# Minibinder substitutions at the interface with an archaeal Lrp/AsnC regulator

Target, an archaeal Lrp/AsnC family transcriptional regulator: MGQVFGGFITAVIGLKVDTGHIDNIARLLRESPNVEDLFLVTGDLDLILKVKFLNYKDLKEFILEKVGKLEGIQDTSTMIVVAPYKERGVMLSEK

Starting binder: SPPIEWWIRVLLEGPDAVPALKLAFDVAAELTGTEEVSEEEVEELAKKYEGKIVTIKIHGNHVEVTVTDPDEAEEEEQ

Co-folded model of the target and the binder:
Amino acid sequence: MGQVFGGFITAVIGLKVDTGHIDNIARLLRESPNVEDLFLVTGDLDLILKVKFLNYKDLKEFILEKVGKLEGIQDTSTMIVVAPYKERGVMLSEK
Amino acid sequence: SPPIEWWIRVLLEGPDAVPALKLAFDVAAELTGTEEVSEEEVEELAKKYEGKIVTIKIHGNHVEVTVTDPDEAEEEEQ
Repeated sequence: MGQVFGGFITAVIGLKVDTGHIDNIARLLRESPNVEDLFLVTGDLDLILKVKFLNYKDLKEFILEKVGKLEGIQDTSTMIVVAPYKERGVMLSEK
Repeated sequence: SPPIEWWIRVLLEGPDAVPALKLAFDVAAELTGTEEVSEEEVEELAKKYEGKIVTIKIHGNHVEVTVTDPDEAEEEEQ
């Protein structure tokens, strides 16, 4: 049974975190059923996660209550996916 | 604890523009304890800046809203 008026809302969240908190933050975030992918990355950010929600209210709660309450977060960066052209090797949108 | 710097970037294009922008402003209002931006104001902004990227940055009680053109960001990197 799919969603009535749309698919999932997909967001990509980048996190900059205190080095000593990386593993703990990753462990906590990977437990959320809404986190589809979670990567420790190189560059200006430390963790990148892809999340999926049925509505924007739940995404807002995740950002504020899950991410915002974690100890060791320095910065968060949230980007809403406008069109998921391909995910996990599967084409999703032709346009 | 130290204030977190929050960034939310929304591309104002397509049917998700209004709800995504509303999300960004609601997060800002919650974090700063200020009044929410009305749906009507969000709709006006999404229309005014159609095709642009809106970045909402929150640090402490400060909210900064910037509007950028994706193409201009690429050209400025020389």

All structures and effects reported here were computed with a structural model and, though plausible, have not been checked by experiment.

## The binder's first strand and the loop before it

Trial 1 made the substitution I4S in a binder loop, where isoleucine rested against target G68 and I73. It was predicted to be harmless but no improvement, so the starting design remained the template, the best design so far. Serine gave up that packing and hydrogen-bonded to the backbone of target Q74, perhaps an even exchange.

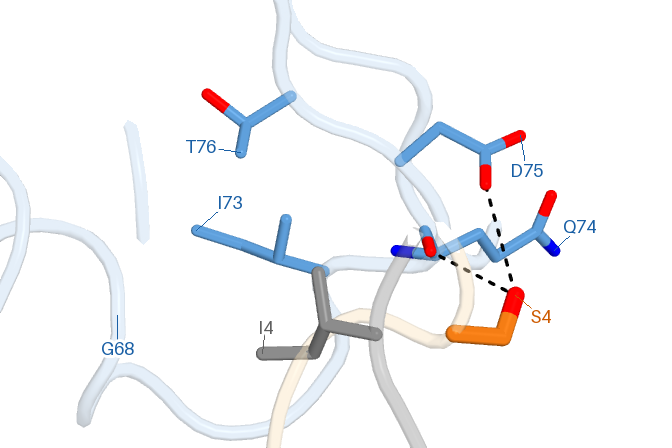
I4S near target G68, I73, Q74, D75 and T76, with the old side chain gray, the new one orange and target residues blue. Dashes in these pictures mark polar contacts in a single prediction; some don't hold up in repeat predictions, and the text doesn't count them.

Trial 2, E5D, shortened a strand residue that made backbone hydrogen bonds with target Q74 and T76 and lay near the like-charged D75. The predicted effect was neutral, and the template was kept. Aspartate preserved both the bonds and the charge conflict, which probably explains the result. New packing on D75 and a salt bridge from binder D26 to target K60 brought no evident gain.

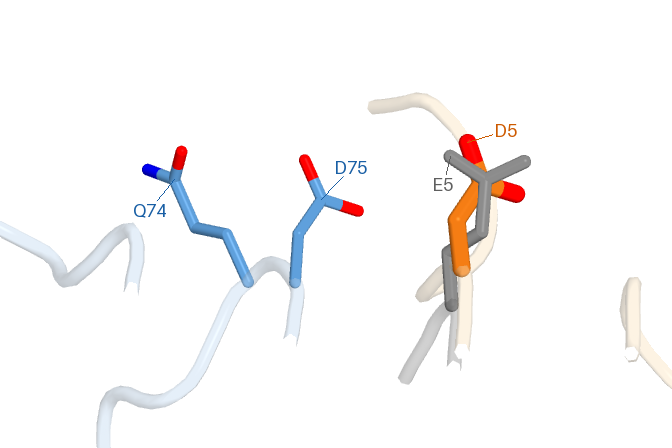
E5D beside target Q74 and D75.

## The strand and the neighbouring helix

Trial 3 introduced W6K/D26I. Binder W6 lay against target I63 and G68, while D26, on the binder's first helix, only grazed target K60. The pair was predicted to be harmful. The binder could no longer be placed reliably on the target. Putting a charge into a nonpolar contact is a plausible cause, although the substitutions were not separated.

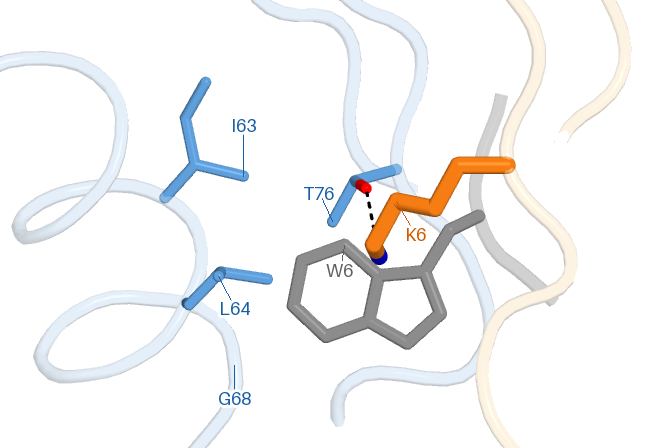
W6K among target I63, L64, G68 and T76.

In trial 4, A20W enlarged a helix residue that sat against target Y56 and I80. The predicted effect was negative, and no dependable bound arrangement emerged. The space occupied by alanine probably could not hold an indole ring.

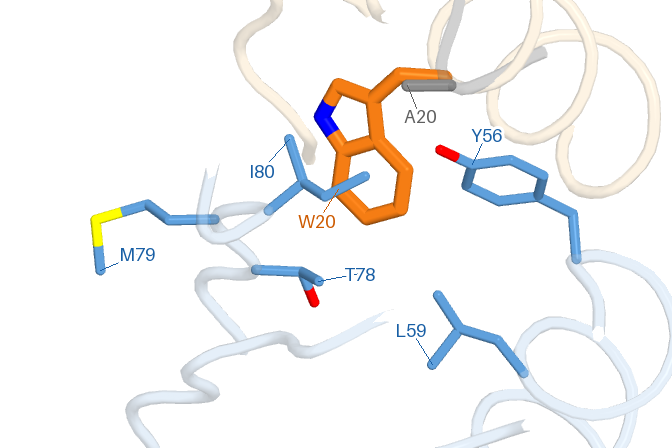
A20W with target Y56, L59, T78, M79 and I80.

Trial 5, W6T/I8H, replaced the tryptophan facing target I63 and G68 along with the isoleucine touching target T78. This was predicted to be harmful and left the binder's position uncertain. Both substitutions made the strand more polar, and either could have disturbed its packing.

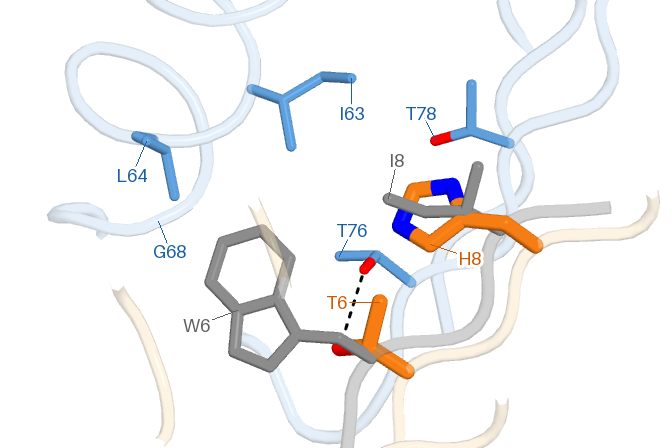
W6T/I8H near target I63, L64, G68, T76 and T78.

Trial 6 applied I8V alone, trimming one carbon from the side chain that touched target T78. The predicted effect was negative. With no reliable complex to inspect, the cause was unclear, though the template may have needed the full bulk of isoleucine there.

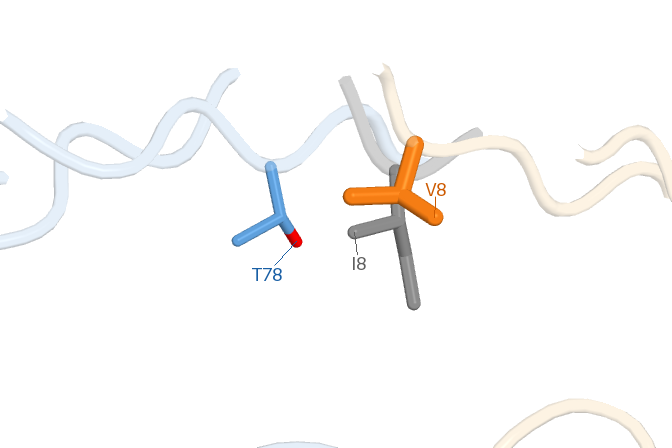
I8V next to target T78.

Trial 7, I8D/P19M, changed the same isoleucine and a helix proline that leaned on target Y56. The combination was predicted to be harmful, so the starting design was still the template. No trustworthy placement was obtained. Aspartate would be a poor match for a site sensitive even to valine, but the methionine may also have contributed.

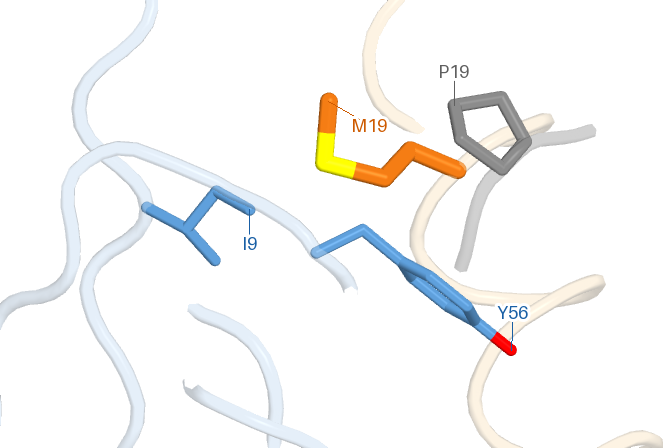
P19M with target I9 and Y56.

## The middle of the helix

In trial 8, L23F replaced a binder leucine in contact with target Y56, L59 and K60. The predicted effect was strongly positive, and this variant became the template. Phenylalanine kept those neighbours and also reached target I63, T78 and I80. Its larger ring probably filled a mostly hydrophobic pocket between the target's helix and strand. Elsewhere, binder E30 gained a salt bridge to target K60, while binder I8 and A20 lost contact with target T78 and I80, respectively.

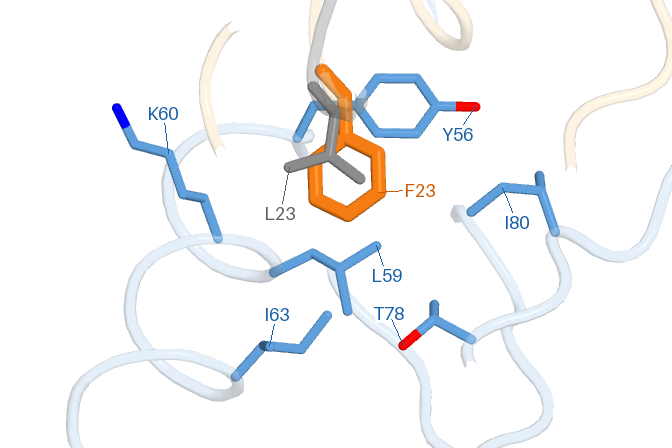
L23F among target Y56, L59, K60, I63, T78 and I80.

## Side chains along the paired strands

Trial 9 introduced E5R/R9I. Binder E5 was backbone-bonded to target Q74 and T76 beside the acidic D75, and binder R9 was backbone-bonded to target T78. The pair was predicted to be helpful and was carried forward. The existing backbone bonds persisted, and R5 formed a salt bridge with D75. Binder I9 packed against target M79 and added backbone bonding to target I80, which binder V10 now touched too. Turning repulsion into attraction and extending the pairing with a strand-favoring residue could each have contributed.

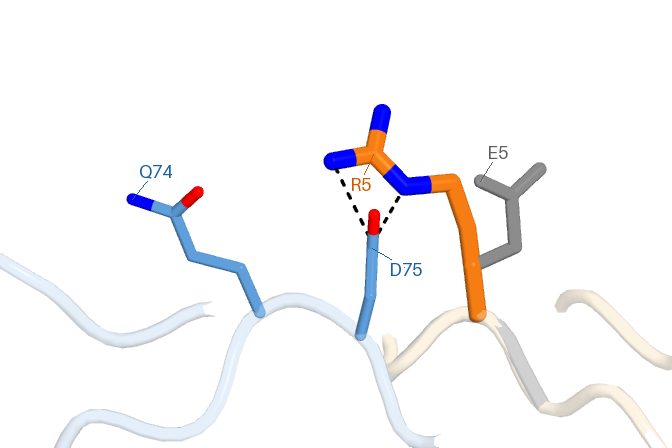
E5R beside target Q74 and D75.

Trial 10, W7K, altered a residue that touched target S77 and paired through its backbone with T76 and T78. The predicted effect was positive, and the substitution joined the template. Lysine made the same contacts, while binder V10 lost its contact with target I80, so the contacts did not explain the gain. A flexible polar side chain may simply suit this polar spot better than a large ring.

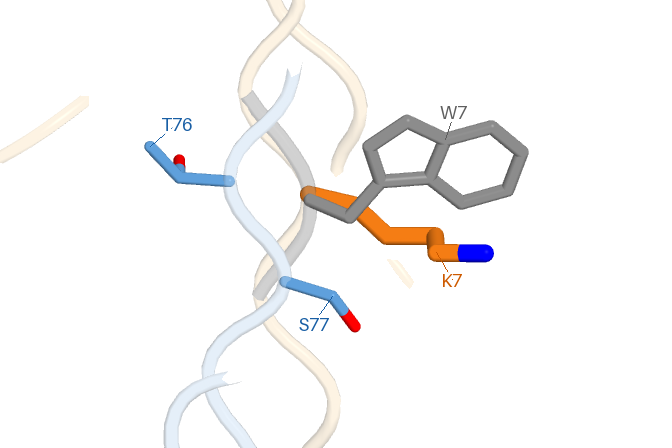
W7K alongside target T76 and S77.

Trial 11, K7E/P19G, reversed the charge next to target S77 and removed the proline resting on target Y56. These changes were predicted to be harmless, without displacing the template. E7 kept the lysine's contacts, but G19 scarcely reached Y56. Binder A20 also lost Y56, while binder V10 regained target I80. Unless opposing effects cancelled, neither the positive charge nor the proline was essential.

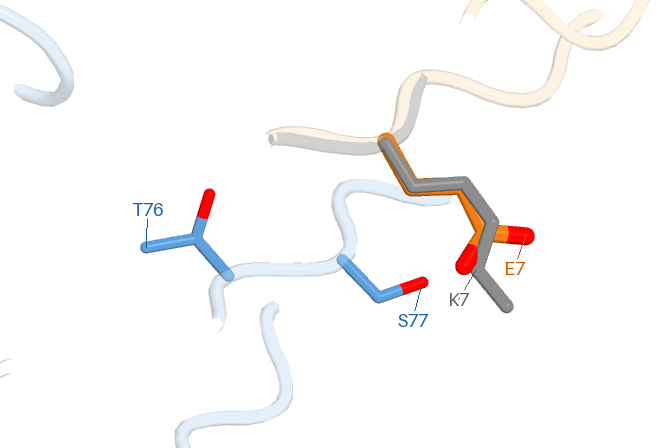
K7E alongside target T76 and S77.

## The rim and center of the interface

Trial 12, R5M/E30L, replaced two salt-bridging binder residues. R5 paired with target D75, and E30 paired with target K60 while touching L64 and lying near the like-charged E65. The predicted effect was negative. M5 still packed against D75, and L30 against K60 and L64, but both bridges were gone and binder F23 no longer reached target T78. Nonpolar contact apparently did not make up for these losses.

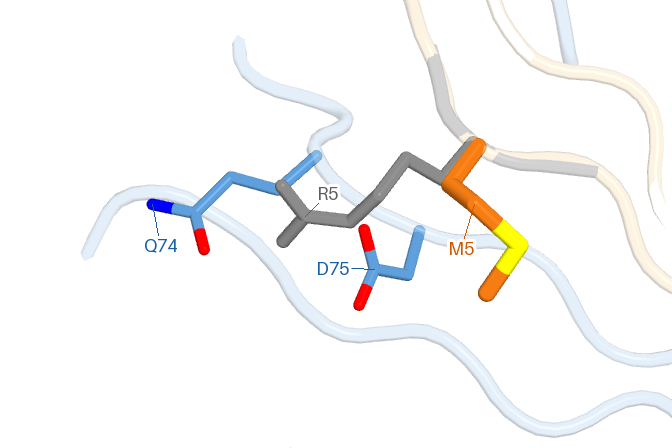
R5M beside target Q74 and D75.

In trial 13, F23E replaced the ring nestled among target Y56, L59, K60, I63, T78 and I80. It was predicted to be very harmful, and no credible complex resulted. Glutamate probably left the pocket underfilled while forcing a charge among nonpolar groups.

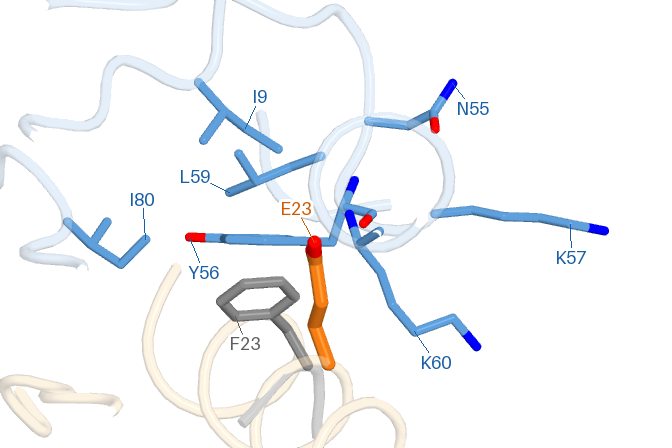
F23E, overlaid on the earlier design's pose, near target Y56, L59, K60 and I80.

Trial 14 made D26T/L31Y on the binder helix, where D26 brushed target K60 and L31 lay against target L64. The pair was predicted to be harmful. Both new residues kept those contacts. Binder V27 gained packing on L64, and binder E30 packed on K60 and moved clear of target E65, but binder A20 lost target Y56. These mixed shifts offered no clear explanation and implicated neither substitution in particular.

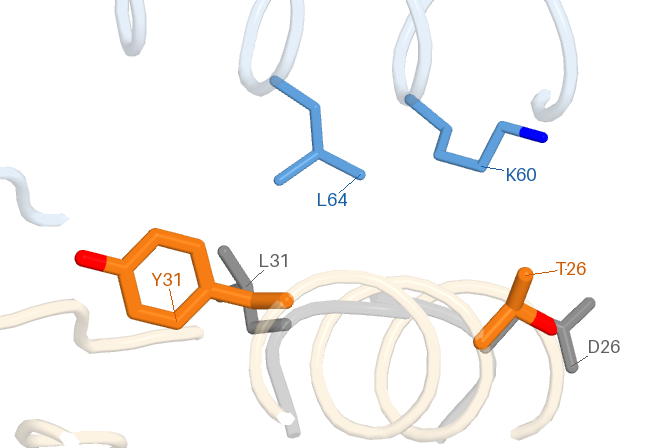
D26T/L31Y facing target K60 and L64.

Trial 15, I9Y/F23K, changed the pocket phenylalanine and the binder isoleucine that touched target M79 and bonded to the backbone of T78 and I80. The predicted effect was strongly negative, with the binder's placement unresolved. Together with F23E, this suggested that the pocket disfavors charge of either sign, although the tyrosine's share was unknown.

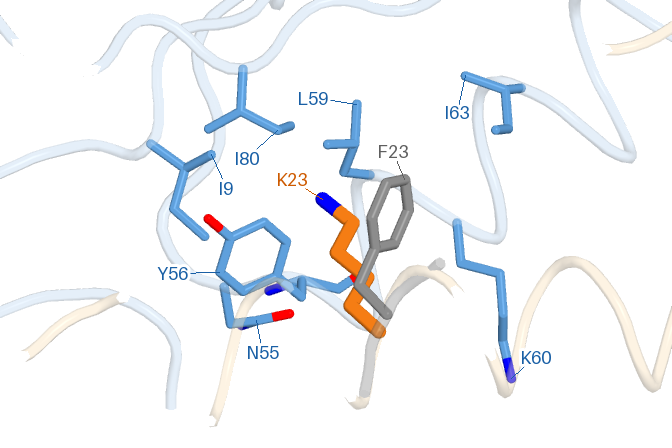
F23K, overlaid on the earlier design's pose, near target Y56, L59, K60, I63 and I80.

In trial 16, I4E replaced the loop isoleucine, which in this template touched target G68, I73 and D75. The substitution was predicted to be harmful. E4 exchanged that packing for backbone bonding to target Q74, binder P3 settled against target G68, I73 and T76, and binder F23 lost target T78. Since serine had been tolerated in the starting design, a negative charge near D75 may have mattered more than the missing isoleucine.

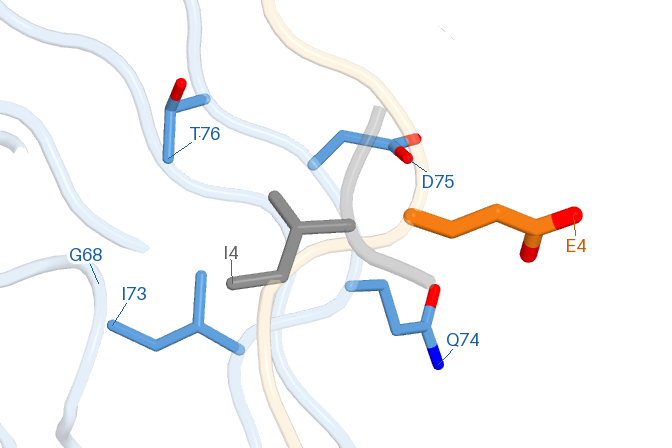
I4E near target G68, I73, Q74, D75 and T76.

Trial 17 tested E30L alone, removing the glutamate that bridged to target K60 and touched L64. Its predicted effect was negative. Leucine packed against both residues, but the salt bridge disappeared and binder F23 again lost target T78. The bridge therefore seemed worth the nearby repulsion from target E65. This substitution could also account for trial 12, leaving the effect of R5M unsettled.

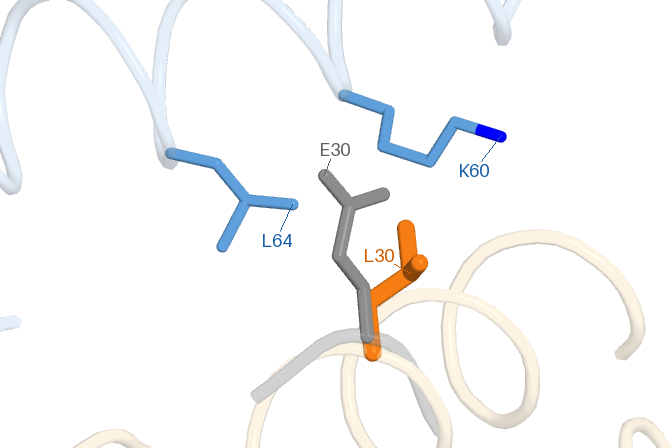
E30L facing target K60 and L64.

## The whole interface

The best design was the template from trial 10, carrying E5R/W7K/R9I/L23F. Its interface was modelled with confidence, and the combined predicted effect relative to the start was strongly positive.

Final binder: SPPIRWKIIVLLEGPDAVPALKFAFDVAAELTGTEEVSEEEVEELAKKYEGKIVTIKIHGNHVEVTVTDPDEAEEEEQ

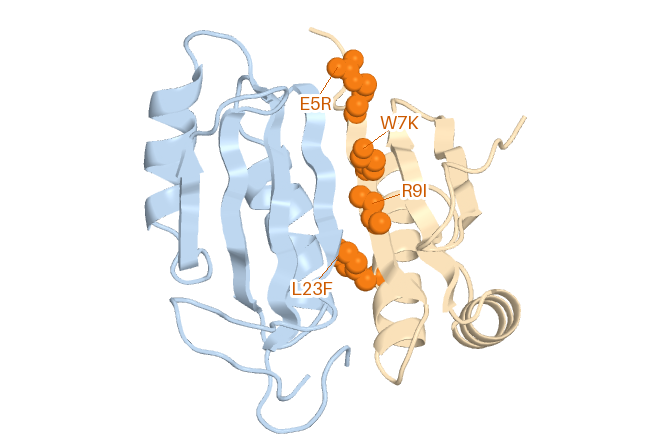
The final complex, with the target pale blue, the binder pale orange and the side chains that differ from the start as orange spheres.

The predictions favor a binder that pairs a strand with target Q74 through I80 and lays a helix across target Y56 through L64. The clearest preference is for phenylalanine at binder position 23, spanning the pocket between those two target segments. Around it, the favored design keeps W6 against target I63 and G68, a small residue at position 20 beside target Y56, and aliphatic side chains at positions 8, 27 and 31. Binder D16 hydrogen-bonds to target Y56 and binder L11 touches target V82, but these, like V27, were never varied.

At the rim, the predictions favor complementary charges, with binder E30 facing target K60 and binder R5 facing target D75. The support for R5 is shared with binder I9, which extends the strand pairing and packs against target M79. Position 7 appears to prefer a flexible polar residue of either charge to tryptophan. Above all, the predictions argue against charge at position 23. They also disfavor great bulk at position 20, glutamate at position 4 and leucine at position 30, as well as, on the evidence of paired substitutions, polar replacements at positions 6 and 8.